A lysine set between two prolines, with a glycine beside it, marks one edge of the binding site on this cold shock domain-containing protein from a Chloroflexota bacterium. Next to its loop lie strands bearing a cluster of phenylalanines. The binder is an antibody Fv. All structures described here are computed models, and all outcomes are predictions drawn from them rather than measurements.

Target sequence: MLDSGRSQPGQGTPRKRSSAGDNFAKELATDVAQNGTIKRLVMDRGFGFLSGEDGKEYFFHRSSVEGSFEGLQEGQKVSFDVEASAPKGPRASRVRVA

Starting design: VH: QVQLQESGPGLVKPSETLSLTCTVSGFSVSSYSFHWVRQAPGKGLEWLGVIDSDGSTNYNTPFTSRLTISVDTSKNQFSLKLSSVTAADTAVYYCARDGTFELAHWGQGTLVTVSS VL: EIVLTQSPDFQSVTPKEKVTITCRASQSVEDFLHWYQQKPDQSPKLLIKHIFLLESGIPSRFSGSGSGTDFTLTINSLEAEDAATYYCQQSNDDIWTFGQGTKLEIK

Here is the predicted structure of the unmutated complex.
Amino acid sequence: MLDSGRSQPGQGTPRKRSSAGDNFAKELATDVAQNGTIKRLVMDRGFGFLSGEDGKEYFFHRSSVEGSFEGLQEGQKVSFDVEASAPKGPRASRVRVA
Amino acid sequence: QVQLQESGPGLVKPSETLSLTCTVSGFSVSSYSFHWVRQAPGKGLEWLGVIDSDGSTNYNTPFTSRLTISVDTSKNQFSLKLSSVTAADTAVYYCARDGTFELAHWGQGTLVTVSS
Amino acid sequence: EIVLTQSPDFQSVTPKEKVTITCRASQSVEDFLHWYQQKPDQSPKLLIKHIFLLESGIPSRFSGSGSGTDFTLTINSLEAEDAATYYCQQSNDDIWTFGQGTKLEIK
């Protein structure tokens, strides 16, 4: 059951908050990583869309790309993490060429 | 092929709980985020809240104390409960599926009237 | 809360004319601004997502533009079937909001 009464953190199992710092962040990124394919790129605005293995389409901003956003191509295989932070919705982070 | 359909009582008495269900076909409720939006007669659209695929919710500020959105994966449904209703809660209620931060798939809407 | 203010609230328009509807946000919504069309007794229909990306099946006479806080929906050559109410919507914040709507009627 999720908390109510304000902007909610993730429900069920919120992303862990840990004093383990860098190690915890590294494990979280590994645990949520998913493969996908670049579906659409909007180069002049710096964002794009990818299809995940889960059958969903994800939005990503150039700031979430590891490496060169300008080097991405539609149809390219990538890996990414599902962003757990607000706003709620299918947003990818740590997008990287697979 | 993607379909969302709202169902529930069309008339609710003041102070009671408004309860609606959205039945989803063409995909699994566990794969997407789902929203409730309402529209009072002659008025604009008002976002109520969202439930994402992991069951977490986020509610519009005026509704945080009265609104519950939940999912039943075994029935491929999600639901809305709004407690302590008044005439101001009379509206057409829509369920909708999130795409990539927008709502491309909507139910037909169901009118709920709050009246003695 | 991010408030979206549309202009005008109402416009009576002649077929074949160009129609412009604006949406101003109280703070930046980045690329998370979308446009919907709603005809009487129907559900809203997504026209444009992320400022200017035309949804599949939407006629090319519809276009979107803008950035940050100021956005525009344009209908380049109005057709009779475009009589409807139009809403902008932002999803840049935890709380999603709609503009108040712009009603277009045919003269």
């Amino acid at each position: 059951m999720l908390d109510s009464g304000r902007s909610q953190p993730g429900q069920g199992t919120p992303r862990k908050r840990s004093s383990a710092g860098d190690n915890f962040a590294k494990e979280l990124a590994t645990d949520v990583a998913q493969n996908g394919t670049i579906k659409r790129l909007v180069m002049d605005r710096g964002f794009g869309f990818l299809s995940g293995e889960d059958g969903k389409e994800y939005f990503f901003h150039r700031s979430s790309v590891e490496g060169s956003f300008e080097g991405l191509q539609e149809g390219q295989k990538v890996s990414f993490d599902v962003e757990a932070s607000a706003p709620k919705g299918p947003r990818a982070s740590r997008v990287r060429v697979a | 092929q993607v379909q969302l359909q709202e169902s529930g009582p069309g008339l609710v008495k003041p102070s009671e709980t408004l309860s609606l269900t959205c039945t989803v076909s063409g995909f699994s409720v566990s794969s997407y985020s789902f929203h409730w939006v309402r529209q009072a007669p002659g008025k604009g659209l008002e976002w109520l809240g969202v439930i994402d695929s992991d069951g977490s919710t986020n509610y519009n500020t005026p509704f945080t104390s009265r609104l519950t959105i939940s999912v039943d994966t075994s029935k491929n449904q999600f639901s809305l409960k709004l407690s302590s209703v008044t005439a101001a809660d009379t509206a057409v209620y829509y369920c909708a599926r999130d795409g990539t931060f927008e709502l491309a798939h909507w139910g037909q809407g169901t009118l709920v009237t709050v009246s003695s | 809360e991010i408030v979206l203010t549309q202009s005008p609230d109402f416009q009576s328009v002649t077929p074949k004319e160009k129609v412009t509807i604006t949406c101003r946000a109280s703070q930046s919504v980045e690329d998370f601004l979308h446009w919907y069309q709603q005809k009487p007794d129907q559900s809203p229909k997504l026209l444009i997502k992320h400022i200017f990306l035309l949804e599949s099946g939407i006629p090319s006479r519809f276009s979107g533009s803008g950035s940050g806080t100021d956005f525009t929906l344009t209908i380049n050559s109005l057709e009779a079937e475009d009589a409807a109410t139009y809403y902008c919507q932002q999803s840049n914040d935890d709380i999603w909001t709609f503009g108040q709507g712009t009603k277009l009627e045919i003269k």

Numbering is sequential along each chain and follows no antibody scheme. Binder residues are labelled heavy or light, and all other numbered residues belong to the target.

In the starting design, which serves as the first lead, heavy Thr100 and Phe101 join light Phe32, His50 and Leu53 in covering the target's Phe47, Phe49 and Phe59. Around them, light Asp31 forms a salt bridge with Arg45, heavy Ser31 and Ser53 hydrogen-bond to Lys56, and heavy Ser56 hydrogen-bonds to the loop lysine, Lys88.

The first mutant, heavy T100L in CDR-H3, ranks far worse than the starting design. The threonine lies against the target's Phe49, Glu57 and Tyr58, whereas the leucine mutant cannot be placed with confidence. Leucine is longer and has no hydroxyl, so it may be a poor match for this close approach to the strands.

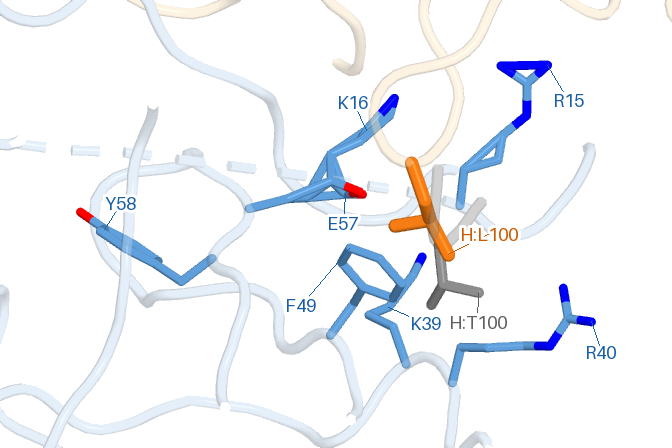
Heavy T100L, with the old side chain in gray, the new one in orange and target residues, including Phe49, Glu57 and Tyr58, in blue. Only one of the repeated predictions is pictured each time, with dashes for its possible hydrogen bonds; the description keeps to bonds found in a majority of the models.

Light F32L, in CDR-L1, also ranks far worse. The phenylalanine rests on the target's Phe59 and Arg91, and no reliable pose emerges with leucine. A flat ring suits both an aromatic neighbour and an arginine's planar guanidinium group, which suggests that hydrophobicity alone is insufficient here.

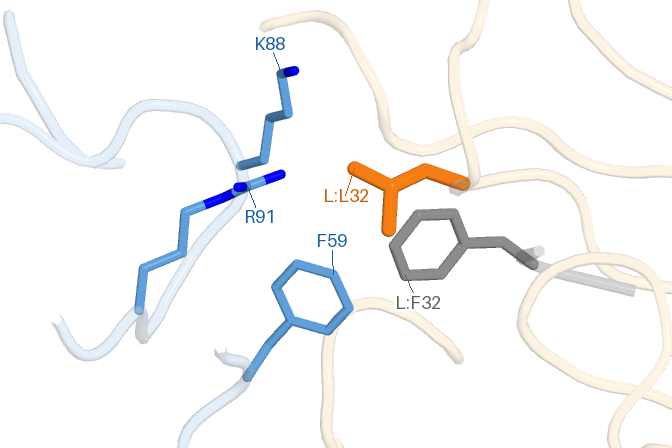
Light F32L with target residues Phe59, Lys88 and Arg91.

With light D94F in CDR-L3, the design ranks worse. The aspartate only grazes the target's Pro87, and the mutant's placement is uncertain. So marginal a contact does not explain the decline.

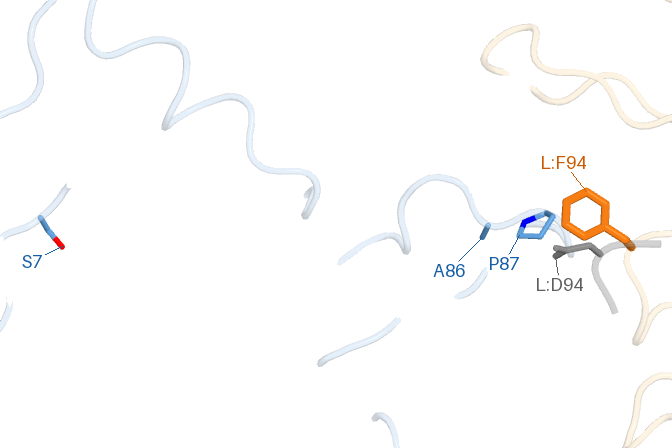
Light D94F with target residues Ser7, Ala86 and Pro87.

In the same loop, light S91M ranks worse than the current lead. The serine makes no consistent contact with the target, and methionine yields no dependable pose. The longer side chain might disturb neighbouring binder loops, but the contacts offer no evidence either way.

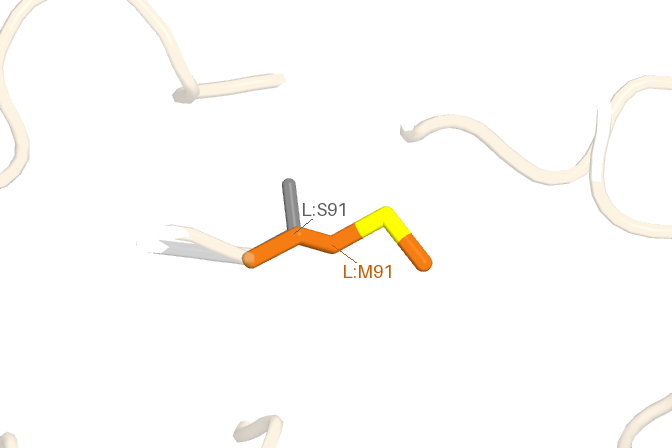
Light S91M laid onto the earlier design's pose, with no target residue close enough to be drawn.

The CDR-L2 substitution light L53W ranks far worse. Leucine nestles among the target's Arg40, Val42, Phe47 and Phe49, a largely nonpolar patch well suited to an aliphatic side chain. Tryptophan leaves the complex poorly defined, perhaps because its rigid double ring is too large for that space.

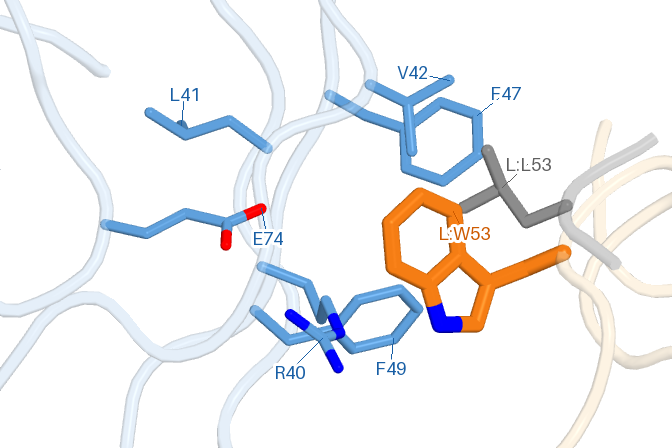
Light L53W with target residues including Arg40, Val42, Phe47 and Phe49.

Light L53Q likewise ranks far worse. Glutamine is nearer to leucine in size, yet it too gives no trustworthy pose. It would bring a polar amide against the target's Val42, Phe47 and Phe49. Together, the two mutants suggest that this position needs both moderate size and nonpolar character.

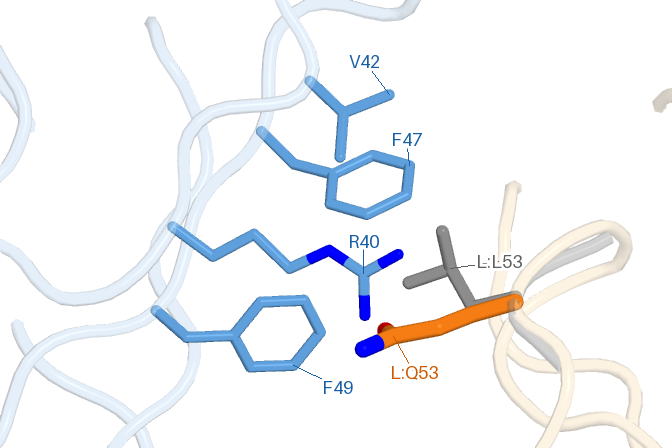
Light L53Q laid onto the earlier design's pose, with target residues Arg40, Val42, Phe47 and Phe49.

Heavy F101L, in CDR-H3, produces a mutant that ranks far worse. The phenylalanine spans the target's Phe59 and the loop residues Gly89, Pro90 and Arg91. With leucine the model settles on no convincing arrangement, plausibly because a smaller, branched side chain cannot cover that surface as a ring does.

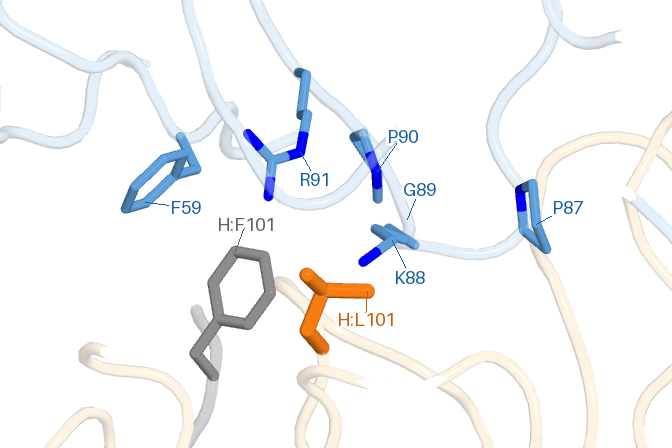
Heavy F101L with target Phe59 and the loop from Pro87 to Arg91.

A far worse ranking also follows heavy T100S. Serine keeps the hydroxyl of the threonine that meets the target's Phe49, Glu57 and Tyr58, but lacks its methyl group, and the resulting pose is unreliable. Since leucine also fares badly, the position appears to favor threonine's compact, beta-branched shape.

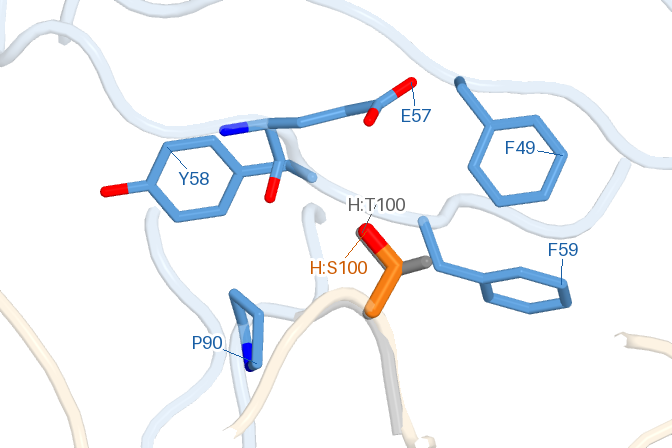
Heavy T100S laid onto the earlier design's pose, with target residues Phe49, Glu57, Tyr58, Phe59 and Pro90.

Heavy D52Y, in CDR-H2, ranks better and becomes the current lead. The aspartate scarcely reaches the target's Lys88, whereas tyrosine packs against it, and the pose shifts. An aromatic ring can lie along a lysine's hydrocarbon stem or face its charged tip, which may be worth more than a poorly placed opposite charge.

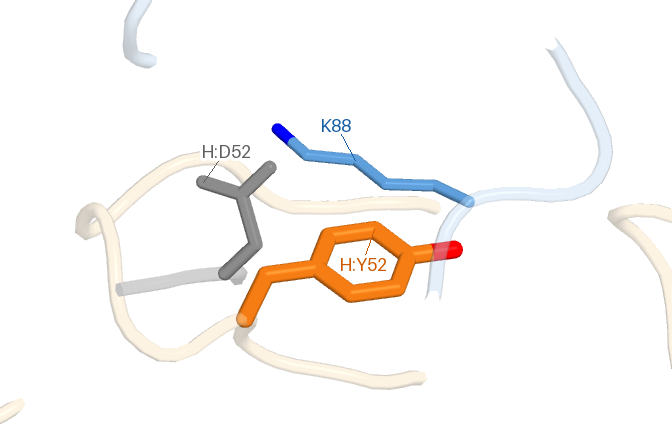
Heavy D52Y with target residue Lys88.

Repeated on the lead that now carries heavy Tyr52, light L53Q again ranks far worse. Leucine still contacts the target's Arg40, Val42, Phe47 and Phe49, and glutamine again leaves the placement in doubt. The gain in the heavy chain does not seem to relax the need for nonpolar packing here.

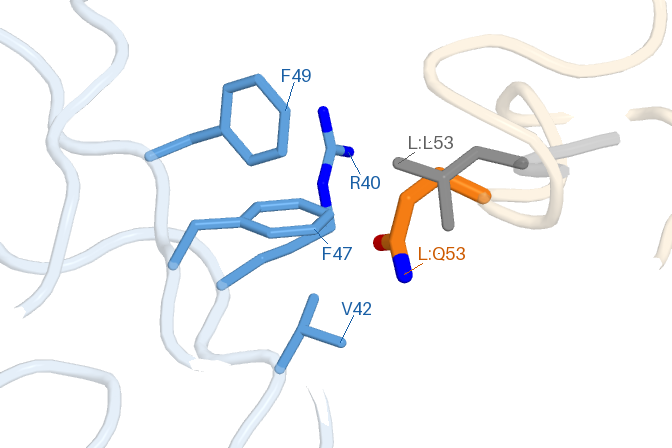
Light L53Q with target residues Arg40, Val42, Phe47 and Phe49.

The heavy F101Q mutant ranks far worse. In the current lead, the ring touches the target's Phe59 and the stretch from Lys88 to Arg91, while glutamine gives no well-defined complex. A flexible, polar side chain is probably a poor replacement for that broad nonpolar face.

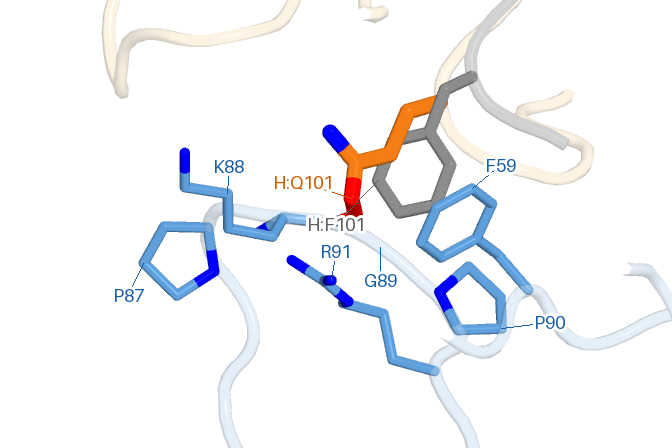
Heavy F101Q with target Phe59 and the loop from Pro87 to Arg91.

With heavy S53E in CDR-H2, the design ranks better, and the substitution is carried forward. The serine, which hydrogen-bonds to the target's Lys56 in the starting design, has no stable partner once heavy Tyr52 is present. Glutamate is longer and negatively charged, and it forms a salt bridge with Lys56. The pose shifts and light Leu53 loses contact with Arg40, a cost that the new pairing appears to outweigh.

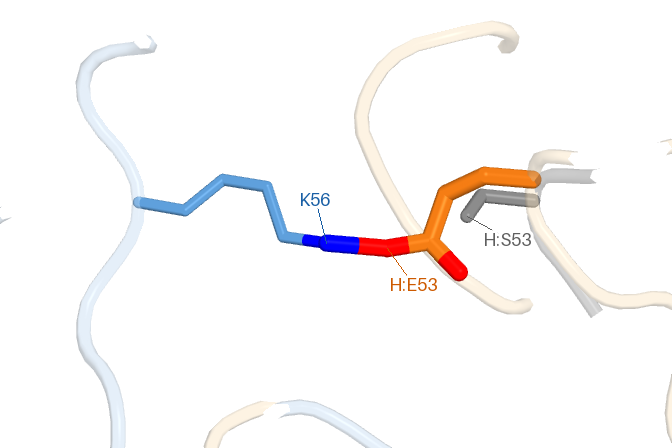
Heavy S53E with target residue Lys56.

Against this lead, heavy F101M ranks far worse. Phenylalanine here covers the target's Gly89, Pro90 and Arg91, but methionine reaches only Lys88 and Gly89. As the binder moves, heavy Tyr52, Asp54 and Ser56 all lose their interactions with Lys88. Heavy Tyr52 instead packs against Pro87 and hydrogen-bonds to its backbone, and heavy Ser31 gains a backbone hydrogen bond with Lys56, but these apparently do not compensate.

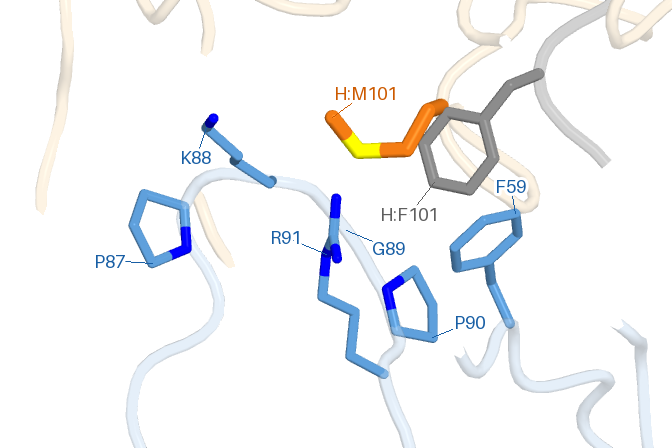
Heavy F101M with target Phe59 and the loop from Pro87 to Arg91.

Heavy F101L, now made on the current lead, also ranks far worse. Like methionine, leucine touches the target's Lys88 and Gly89 and gives up Pro90 and Arg91. The altered pose again separates heavy Tyr52, Asp54 and Ser56 from Lys88, while heavy Tyr52 meets Pro87 and heavy Ser31 and Tyr32 engage Lys56. The shared pattern suggests that the phenylalanine ring helps keep the target loop aligned with CDR-H2.

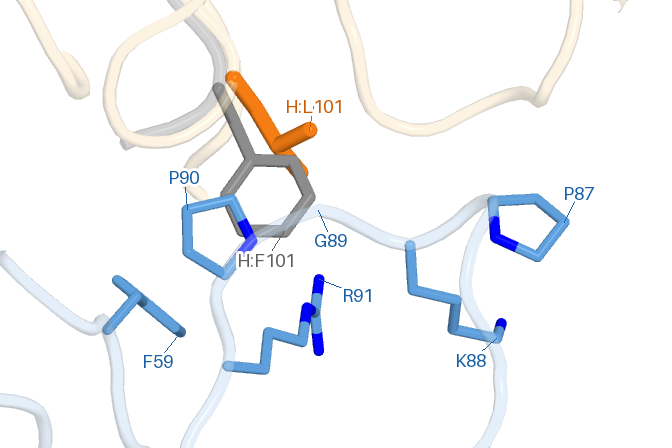
Heavy F101L with target residues Phe59, Pro87, Lys88, Gly89, Pro90 and Arg91.

The CDR-H2 mutant heavy D54G ranks worse. Aspartate forms a salt bridge with the target's Lys88, whereas glycine makes no lasting contact, and the pose changes. Loss of the charge pair is the simplest explanation, although glycine may also loosen the loop.

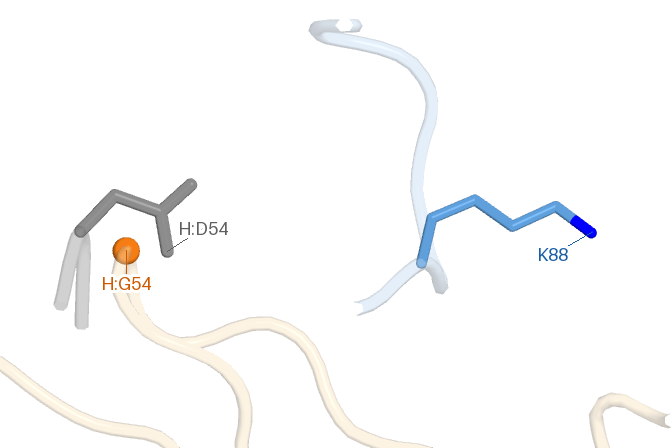
Heavy D54G with target residue Lys88.

Light F52I, in CDR-L2, ranks better and takes over as the current lead. Phenylalanine contacts the target's Val42, Arg45 and Phe47, and isoleucine keeps only Arg45. However, light Ile51 now packs against Arg45 as well, and light Leu53 regains Arg40. The smaller side chain may let the whole loop seat more closely, even though it touches less of the target itself.

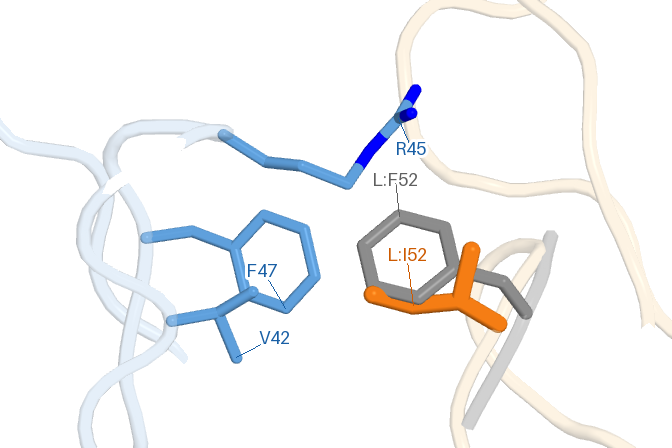
Light F52I with target residues Val42, Arg45 and Phe47.

Heavy E53W ranks about level with the current lead, which keeps its glutamate. The salt bridge with the target's Lys56 gives way to tryptophan packing against Lys88 and Gly89, and light Asp94 gains contact with Pro87. These changes seem to balance, suggesting that the position can contribute through either lysine.

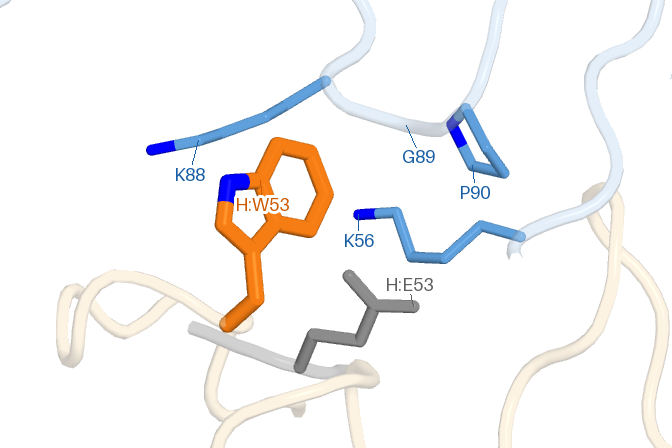
Heavy E53W with target residues Lys56, Lys88, Gly89 and Pro90.

The best design overall combines heavy D52Y, heavy S53E and light F52I. It ranks far better than the starting design, and its interface is predicted with confidence.

Final design: VH: QVQLQESGPGLVKPSETLSLTCTVSGFSVSSYSFHWVRQAPGKGLEWLGVIYEDGSTNYNTPFTSRLTISVDTSKNQFSLKLSSVTAADTAVYYCARDGTFELAHWGQGTLVTVSS VL: EIVLTQSPDFQSVTPKEKVTITCRASQSVEDFLHWYQQKPDQSPKLLIKHIILLESGIPSRFSGSGSGTDFTLTINSLEAEDAATYYCQQSNDDIWTFGQGTKLEIK

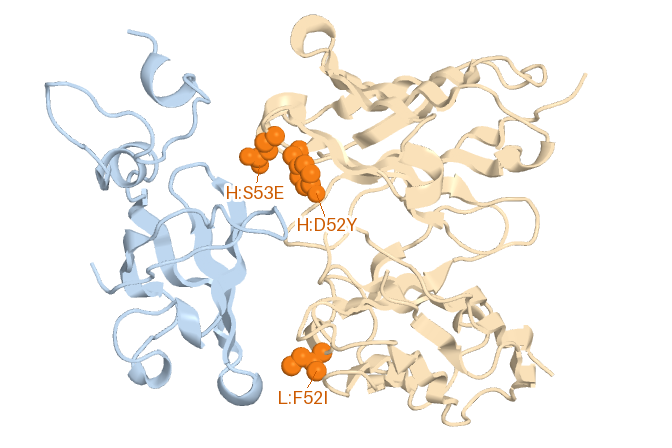
The whole final complex, with the target in pale blue, the binder in pale orange and the side chains that differ from the start as orange spheres.

For this target, the predictions favor a closely fitted core over the phenylalanine cluster and the adjoining loop. That means an aromatic ring at heavy 101 against the target's Phe59 and Lys88 to Arg91, and another at light 32 against Phe59 and Arg91. It also means a compact threonine at heavy 100 against Phe49, Glu57 and Tyr58, and a medium-sized nonpolar leucine at light 53 against Arg40, Val42 and Phe49.

Around that core, the predictions favor meeting the target's basic residues with both packing and charge. Lys88 is served by tyrosine at heavy 52 and aspartate at heavy 54. Lys56 pairs with glutamate at heavy 53, although tryptophan there does about as well while contacting the Lys88 loop. Beside Arg45, which pairs with light Asp31, isoleucine is preferred to phenylalanine at light 52. The changes to avoid are replacing the core rings with nonaromatic side chains, enlarging or trimming heavy Thr100, making light 53 bulky or polar, removing the side chain of heavy Asp54, and placing large hydrophobic residues at light 91 or 94.